Variants of a nanobody designed against a Rho termination factor N-terminal domain-containing protein

Target, the Rho termination factor N-terminal domain-containing protein from Acetobacteraceae: MSHDKAPHTSSSLHDLARKATHSPKLLTKAEIIQLADHVLKGGEHASEFEKEVAKKARHNPEGLEENEIIALGKKTLSA

Starting nanobody (numbered sequentially, as is the target): EVQLLESGGGLVQPGGSLRLSCAASGFTFSNADMSWVRQAPGKGPEWVSGIFAATGSTYYARSVKGRFTISRDNSKNTLYLQMNSLRAEDTAVYYCARDGPLGTPTPGELYYDYRGQGTLVTVSS

Co-folded model of the target and the binder:
Amino acid sequence: MSHDKAPHTSSSLHDLARKATHSPKLLTKAEIIQLADHVLKGGEHASEFEKEVAKKARHNPEGLEENEIIALGKKTLSA
Amino acid sequence: EVQLLESGGGLVQPGGSLRLSCAASGFTFSNADMSWVRQAPGKGPEWVSGIFAATGSTYYARSVKGRFTISRDNSKNTLYLQMNSLRAEDTAVYYCARDGPLGTPTPGELYYDYRGQGTLVTVSS
Repeated sequence: MSHDKAPHTSSSLHDLARKATHSPKLLTKAEIIQLADHVLKGGEHASEFEKEVAKKARHNPEGLEENEIIALGKKTLSA
Repeated sequence: EVQLLESGGGLVQPGGSLRLSCAASGFTFSNADMSWVRQAPGKGPEWVSGIFAATGSTYYARSVKGRFTISRDNSKNTLYLQMNSLRAEDTAVYYCARDGPLGTPTPGELYYDYRGQGTLVTVSS
């Protein structure tokens, strides 16, 4: 096993965030929650709306609308 | 000391209505995001509905949306759940919960920093 040849398809938070913005229907519940946990951990300053979407995602990931999943992705990508 | 005391459960026929109440004390209720969670016999806990303190926005599990309404009265430190068009699958112990801080456990777990003892709702013909 070579460290230079590690699987390129491994999820990173950045790759998940891009997936959320472009293909929200393809995210699993666990991937949605991963983005939500990132937003809630305060590594980024989130608006009240973004915090509310993230809490909604942790309680009910299957109930998020596509635009809410996109919002999590966009927040995670922003600086 | 934080306390959450649920009431209003009972036996009701399918299609009926119930209103649950949760009396809160020991914290600043108006600053807390709150949820209702239920646990059916032999099953794990299921989140039902939430309400945000800052915006007052409400949100619901798909299984109850359109039938249940969460609300709060900050002057009475009380959370409510109006349950209409009840079905047999709504049978459960219903818990009032204060949503917990950031840094929660594994993905997919429900996290609440306080939860009451619950009130039983039985929907049976």

All structures and binding effects described here were computed rather than measured.

1. Binder phenylalanine 52 was mutated to tryptophan and tyrosine 111 to glutamine. Phe52, in CDR2, had rested against target Glu52 and Lys55, while Tyr111, in CDR3, had grazed target Arg58 and His59. The pair pushed predicted binding sharply downward, and the starting design remained the incumbent. No reliable pose emerged, so contacts could not show which mutation was responsible.

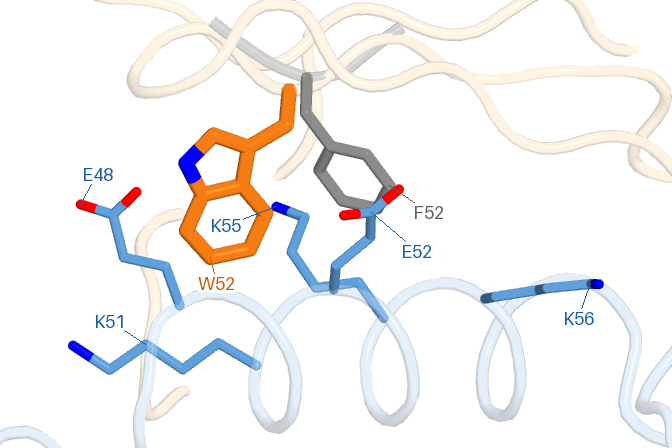
Phenylalanine 52 to tryptophan near target Glu52, Lys55 and Lys56, with the old side chain gray, the new one orange and target residues blue. Here and below, any dashes link polar atoms that lie close in one sampled model; only those that persist from model to model count as bonds in the text.

2. Threonine 55 (CDR2) was mutated to serine and glutamate 109 (CDR3) to glycine. Thr55 had packed against and hydrogen-bonded to target Glu52; Glu109 had no stable partner. Binding rose, according to the model, and this variant became the incumbent. Ser55 kept the hydrogen bond and added a backbone one to the same glutamate, Gly109 made no lasting contact, and binder Tyr112 left target His59. The smaller serine may have fitted more closely, although glycine's flexibility could also have contributed.

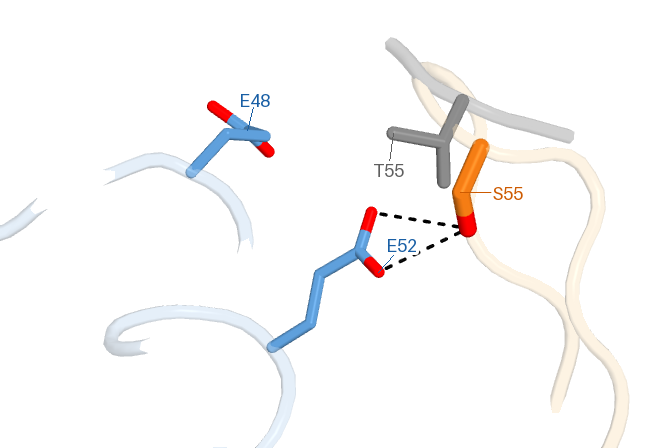
Threonine 55 to serine, with target Glu48 and Glu52.

3. Phenylalanine 52 was mutated to methionine and leucine 102 (CDR3) to phenylalanine. Phe52 had lain against target Glu52, Lys55 and Lys56, and Leu102 against target Leu40. The predicted binding outlook was strongly negative, and the incumbent stood. The variant could not be placed reliably. Flexible methionine may have been a poor substitute for a flat ring lying across long side chains, but its effect was not isolated.

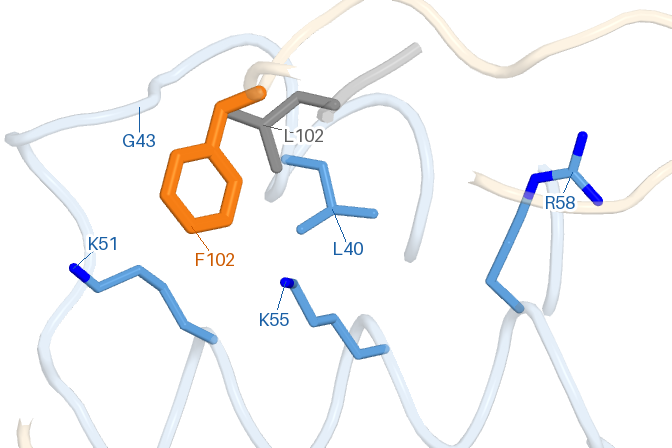
Leucine 102 to phenylalanine, with target Leu40, Gly43 and Lys51.

4. Glycine 103 (CDR3) was mutated to alanine and tyrosine 111 to valine. Gly103 had brushed target Arg58, against which Tyr111 had packed. The pair left predicted binding essentially unmoved and was not kept. Ala103 had no steady contact, whereas Val111 met target Arg58 and His59, suggesting that a smaller nonpolar group could stand in for the ring.

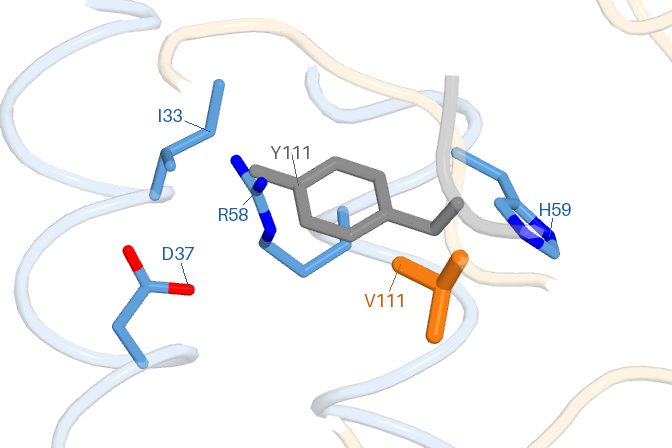
Tyrosine 111 to valine, with target Asp37, Arg58 and His59.

5. Serine 55 was mutated to asparagine and aspartate 99 (CDR3) to arginine. Ser55 had hydrogen-bonded to target Glu52, and Asp99 had just reached target His59. Modelled binding dropped steeply, and both mutations were discarded. There was no dependable pose to inspect, but arginine may have been repelled by nearby target Lys55, or asparagine may have been too large for the serine's place.

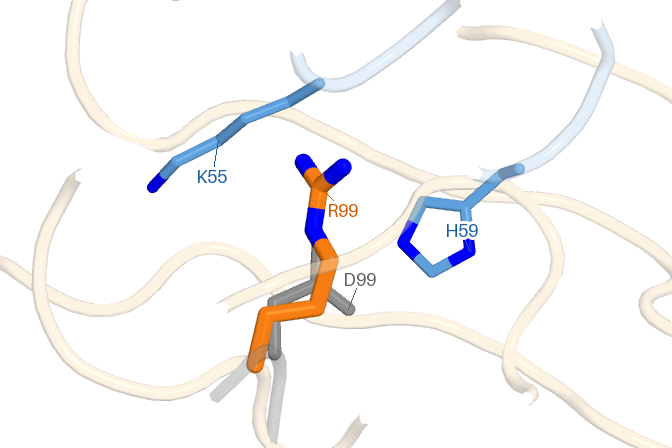
Aspartate 99 to arginine, with target Lys55 and His59 and the two designs superimposed.

6. Aspartate 99 was mutated to tryptophan and glycine 103 to glutamine. The old residues had lightly touched target His59 and Arg58, respectively. The computed outlook for binding was negative, leaving the incumbent in place. Trp99 packed against target Leu40, Lys55 and His59, Gln103 found no stable partner, and binder Leu102 lost target Leu40. The bulky indole may have displaced existing packing while removing a charge suited to this basic patch.

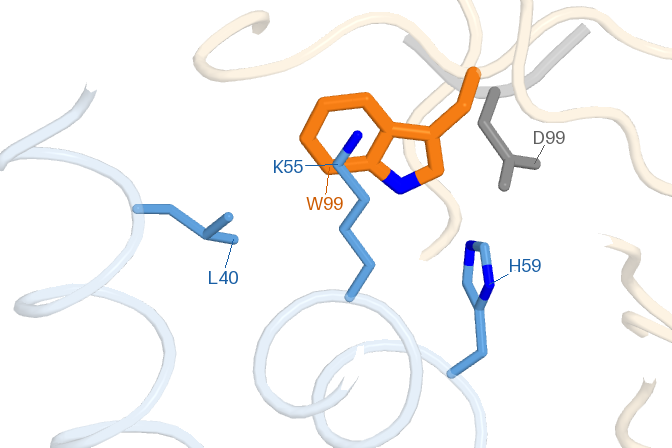
Aspartate 99 to tryptophan, with target Leu40, Lys55 and His59.

7. Proline 101 (CDR3) was mutated to glutamate and tyrosine 111 to glutamine. Both had contacted target Arg58, the proline only marginally. Together the mutations pushed predicted binding downward, and neither was retained. The binder shifted, and neither new side chain held on to the target. Losing nonpolar packing at position 111 was a plausible cause, consistent with variant 1.

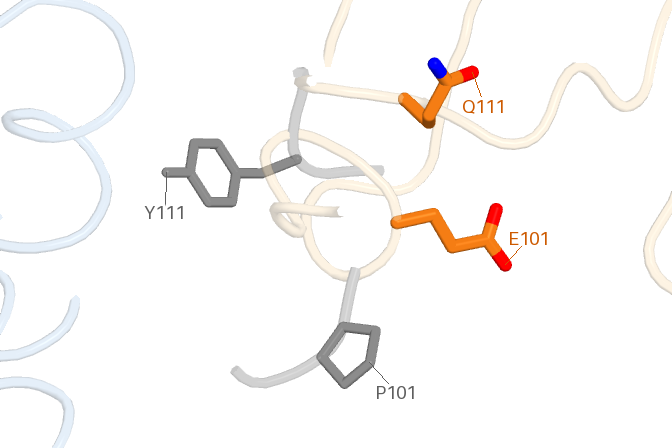
Tyrosine 111 to glutamine and proline 101 to glutamate in superimposed designs, with no target residue near enough to draw.

8. Proline 101 was mutated to leucine and leucine 102 to phenylalanine. Pro101 had skimmed target Arg58, and Leu102 had rested on target Leu40. Binding held steady in the model, and the incumbent was kept. Leu101 lay at the edge of target Leu40, Lys55 and Arg58, while Phe102 packed against target Leu40 and Lys41. This apparent tolerance of a larger hydrophobe pointed to Met52 as the likelier problem in variant 3.

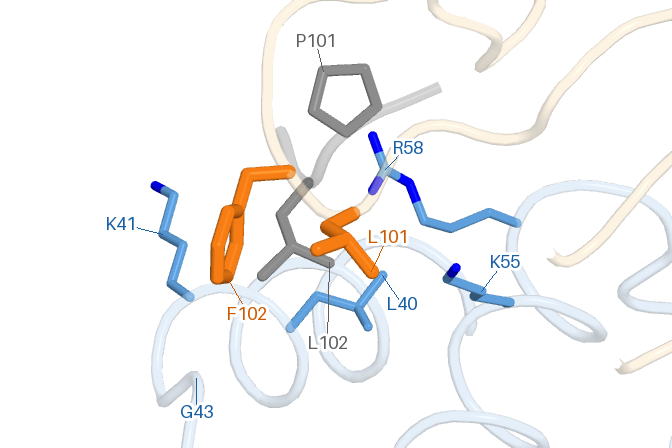
Leucine 102 to phenylalanine and proline 101 to leucine, with target Leu40, Lys41, Lys55 and Arg58.

9. Serine 55 was mutated to isoleucine and tyrosine 111 to phenylalanine. Ser55 had hydrogen-bonded to target Glu52, and Tyr111 had leaned on target Arg58. The predicted outlook was much poorer, and the variant was set aside. No trustworthy complex was obtained. Both mutations removed a hydroxyl, but since valine had been tolerated at position 111, the serine's was probably the costlier loss.

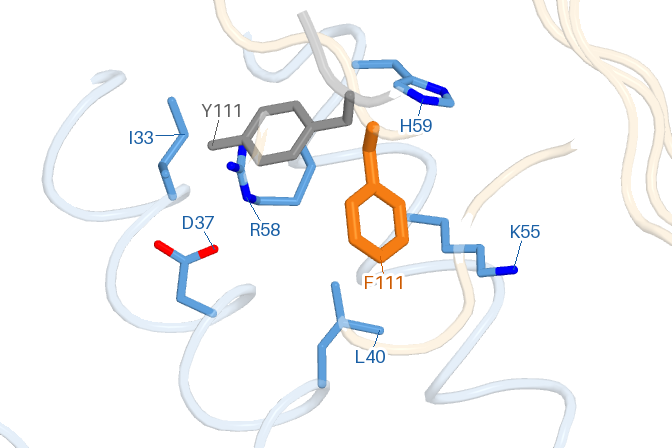
Tyrosine 111 to phenylalanine, with target Leu40, Lys55, Arg58 and His59.

10. Aspartate 99 was mutated to leucine and leucine 102 to glycine. Asp99 had grazed target His59, and Leu102 had packed against target Leu40. The pair drove expected binding far downward, and the incumbent stood. The pose was too uncertain to explain this, although losing either the negative charge or the hydrophobic side chain could have mattered.

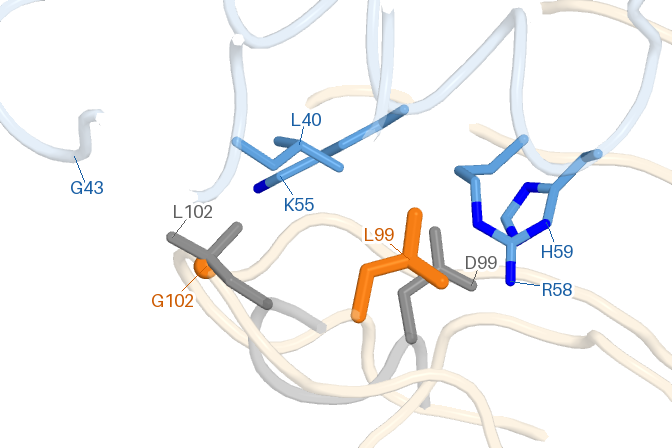
Leucine 102 to glycine and aspartate 99 to leucine, with target Leu40, Lys55 and His59.

11. Alanine 54 (CDR2) was mutated to lysine and proline 101 to aspartate. Ala54 had sat against target Glu48, and Pro101 had brushed target Arg58. Modelled binding stayed about level, so neither mutation was adopted. Lys54 still packed against target Glu48, and Asp101 formed a salt bridge with target Lys55. The cost of desolvating the charges or loosening the loop may have offset that bridge.

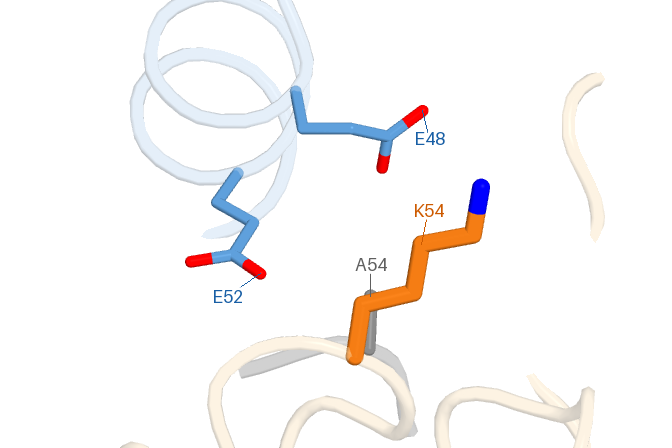
Alanine 54 to lysine, with target Glu48 and Glu52.

12. Aspartate 33 (CDR1) was mutated to asparagine and tyrosine 59 (CDR2) to histidine. Asp33 had formed a salt bridge with target Lys55, and Tyr59 had covered target Lys56 and His59. The computed binding outlook was strongly negative, and the pair was dropped. No pose was well defined. Neutralizing the bridge, shrinking the aromatic surface, or both probably accounted for the decline.

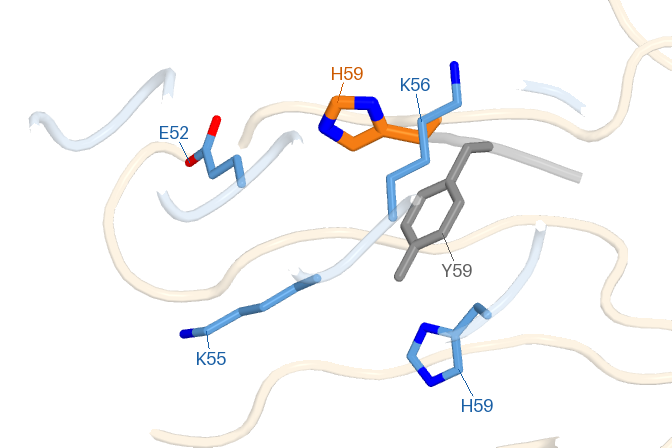
Tyrosine 59 to histidine, with target Lys55, Lys56 and His59.

13. Alanine 54 was mutated to arginine and proline 107 (CDR3) to aspartate. Ala54 had packed against target Glu48; Pro107 had no lasting contact. Overall, predicted binding moved in neither direction, and the incumbent remained. Arg54 only skimmed target Glu48 and Glu52, and Asp107 stayed unpaired. Placing a positive charge near these glutamates was apparently not enough.

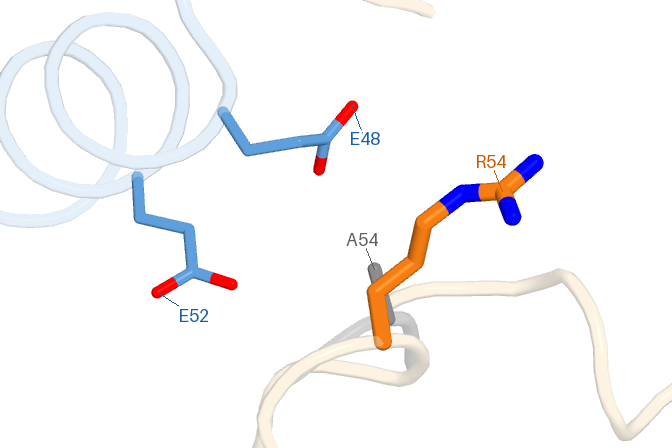
Alanine 54 to arginine, with target Glu48 and Glu52.

14. Serine 57 (CDR2) was mutated to arginine and glycine 100 (CDR3) to proline. Ser57 had lacked a steady partner, and Gly100 had grazed target Arg58. Binding rose in the model, making this variant the incumbent. Arg57 and Pro100 lightly touched target Glu52 and Lys55, respectively. Binder Asp33 and Asp99 gained packing against target Lys55, with Asp99 also forming a salt bridge to it, while binder Ser55 lost its backbone hydrogen bond and Leu102 left target Leu40. Proline may have stiffened CDR3 and positioned Asp99, and arginine may have complemented the glutamate, but their effects were not separated.

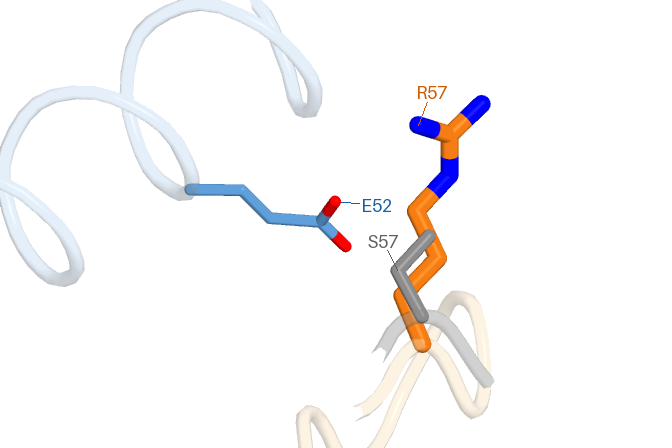
Serine 57 to arginine, with target Glu52.

15. Serine 35 (CDR1) was mutated to asparagine and phenylalanine 52 to tryptophan. Ser35 had just reached target His59, and Phe52 had rested on target Glu52 and Lys55. The predicted outlook was negative, and the incumbent was retained. Asn35 packed against and hydrogen-bonded to target His59, and Trp52 extended its packing to target Lys56. However, binder Asp33 lost packing against target Lys55, and framework Trp47 lost a hydrogen bond to target His59, suggesting that the larger residues disturbed their neighbors.

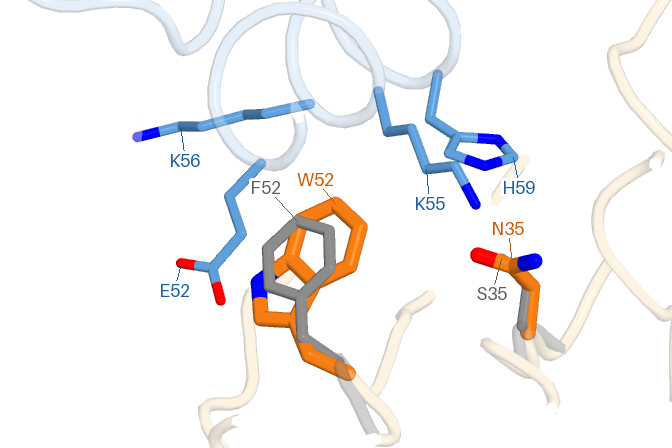
Phenylalanine 52 to tryptophan and serine 35 to asparagine, with target Glu52, Lys55, Lys56 and His59.

16. Alanine 54 was mutated to lysine and glycine 108 (CDR3) to aspartate. Ala54 had lain against target Glu48, and Gly108 had brushed target Arg58. The pair pushed predicted binding upward and was carried forward. Both new residues kept much the same contacts, and binder Thr106 gained packing against target Asp37. Each added charge lay near an opposite one, which may have helped, but the contacts gave no clear explanation, and Lys54 had brought no evident gain in variant 11.

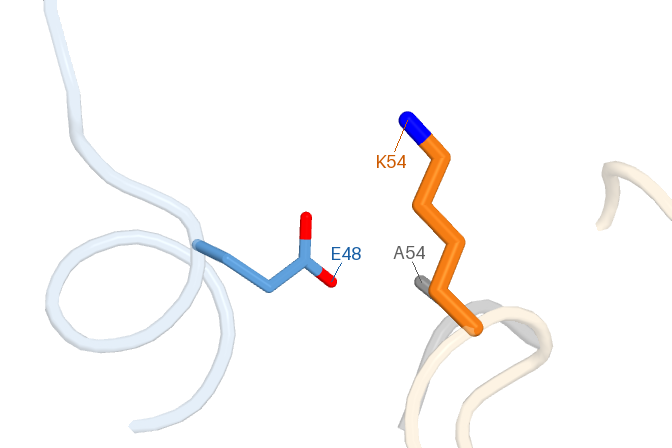
Alanine 54 to lysine, with target Glu48.

17. Proline 100 was mutated to aspartate and glycine 103 to glutamine. Pro100 had grazed target Lys55, and Gly103 had shared a backbone-to-backbone hydrogen bond with target Leu40. Modelled binding fell sharply, and the incumbent stood. The pose shifted: Gln103 packed against target Leu40 and made a backbone hydrogen bond with target Arg58, while Asp100 had no stable contact. Target Lys55 lost its packing with binder Asp33 and Asp99 and its salt bridge with the latter. The loop's shape may have depended on the proline, the glycine or both.

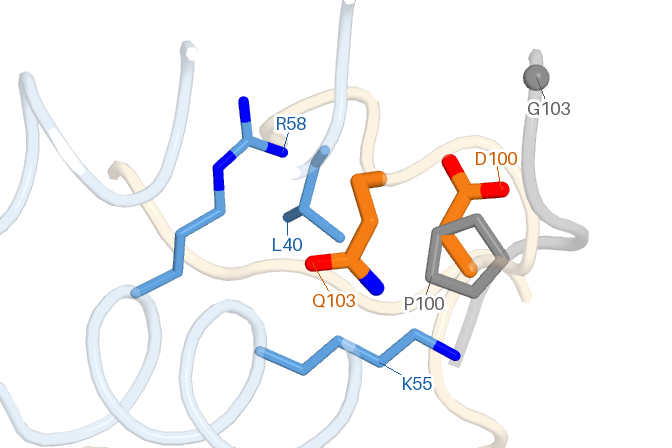
Glycine 103 to glutamine and proline 100 to aspartate in superimposed designs, with target Leu40, Lys55 and Arg58.

Variant 16 ranked best, with predicted binding far better than that of the starting design. It carried the new residues Lys54, Ser55, Arg57, Pro100, Asp108 and Gly109.

Its sequence was: EVQLLESGGGLVQPGGSLRLSCAASGFTFSNADMSWVRQAPGKGPEWVSGIFAKSGRTYYARSVKGRFTISRDNSKNTLYLQMNSLRAEDTAVYYCARDPPLGTPTPDGLYYDYRGQGTLVTVSS

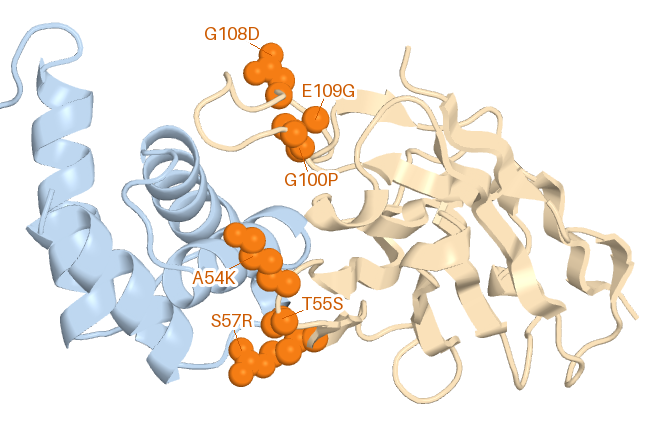
The whole final complex, with the target pale blue, the binder pale orange and side chains that differ from the start as orange spheres.

The predictions favored a binder that surrounded target Lys55 with acidic and aromatic side chains. In the confidently modelled final complex, binder Asp33 and Asp99 formed salt bridges with it, Asp33 also paired with target Lys51, and binder Phe52 and Tyr111 supplied packing. The target's acidic patch suited small polar and basic residues: binder Ser55 and Arg57 engaged target Glu52 through a hydrogen bond and a salt bridge, while binder Lys54 lay against target Glu48. Target His59 was held by the rings of binder Trp47, Tyr59 and Tyr111 and by hydrogen bonds from Ser35, Trp47 and Asp99. In CDR3, the predictions favored proline at 100, a hydrophobic residue at 102 and glycine at 103, with backbone hydrogen bonds linking the loop to target Leu40 and Arg58.

They disfavored replacing either binder aspartate at 33 or 99, and also tryptophan or methionine at 52, asparagine or isoleucine at 55, histidine at 59, glycine at 102, and glutamine at 103 or 111. Because mutations came in pairs, these individual preferences remained inferences. Larger side chains that gained contacts at the expense of those around target Lys55 and His59 were predicted to weaken binding.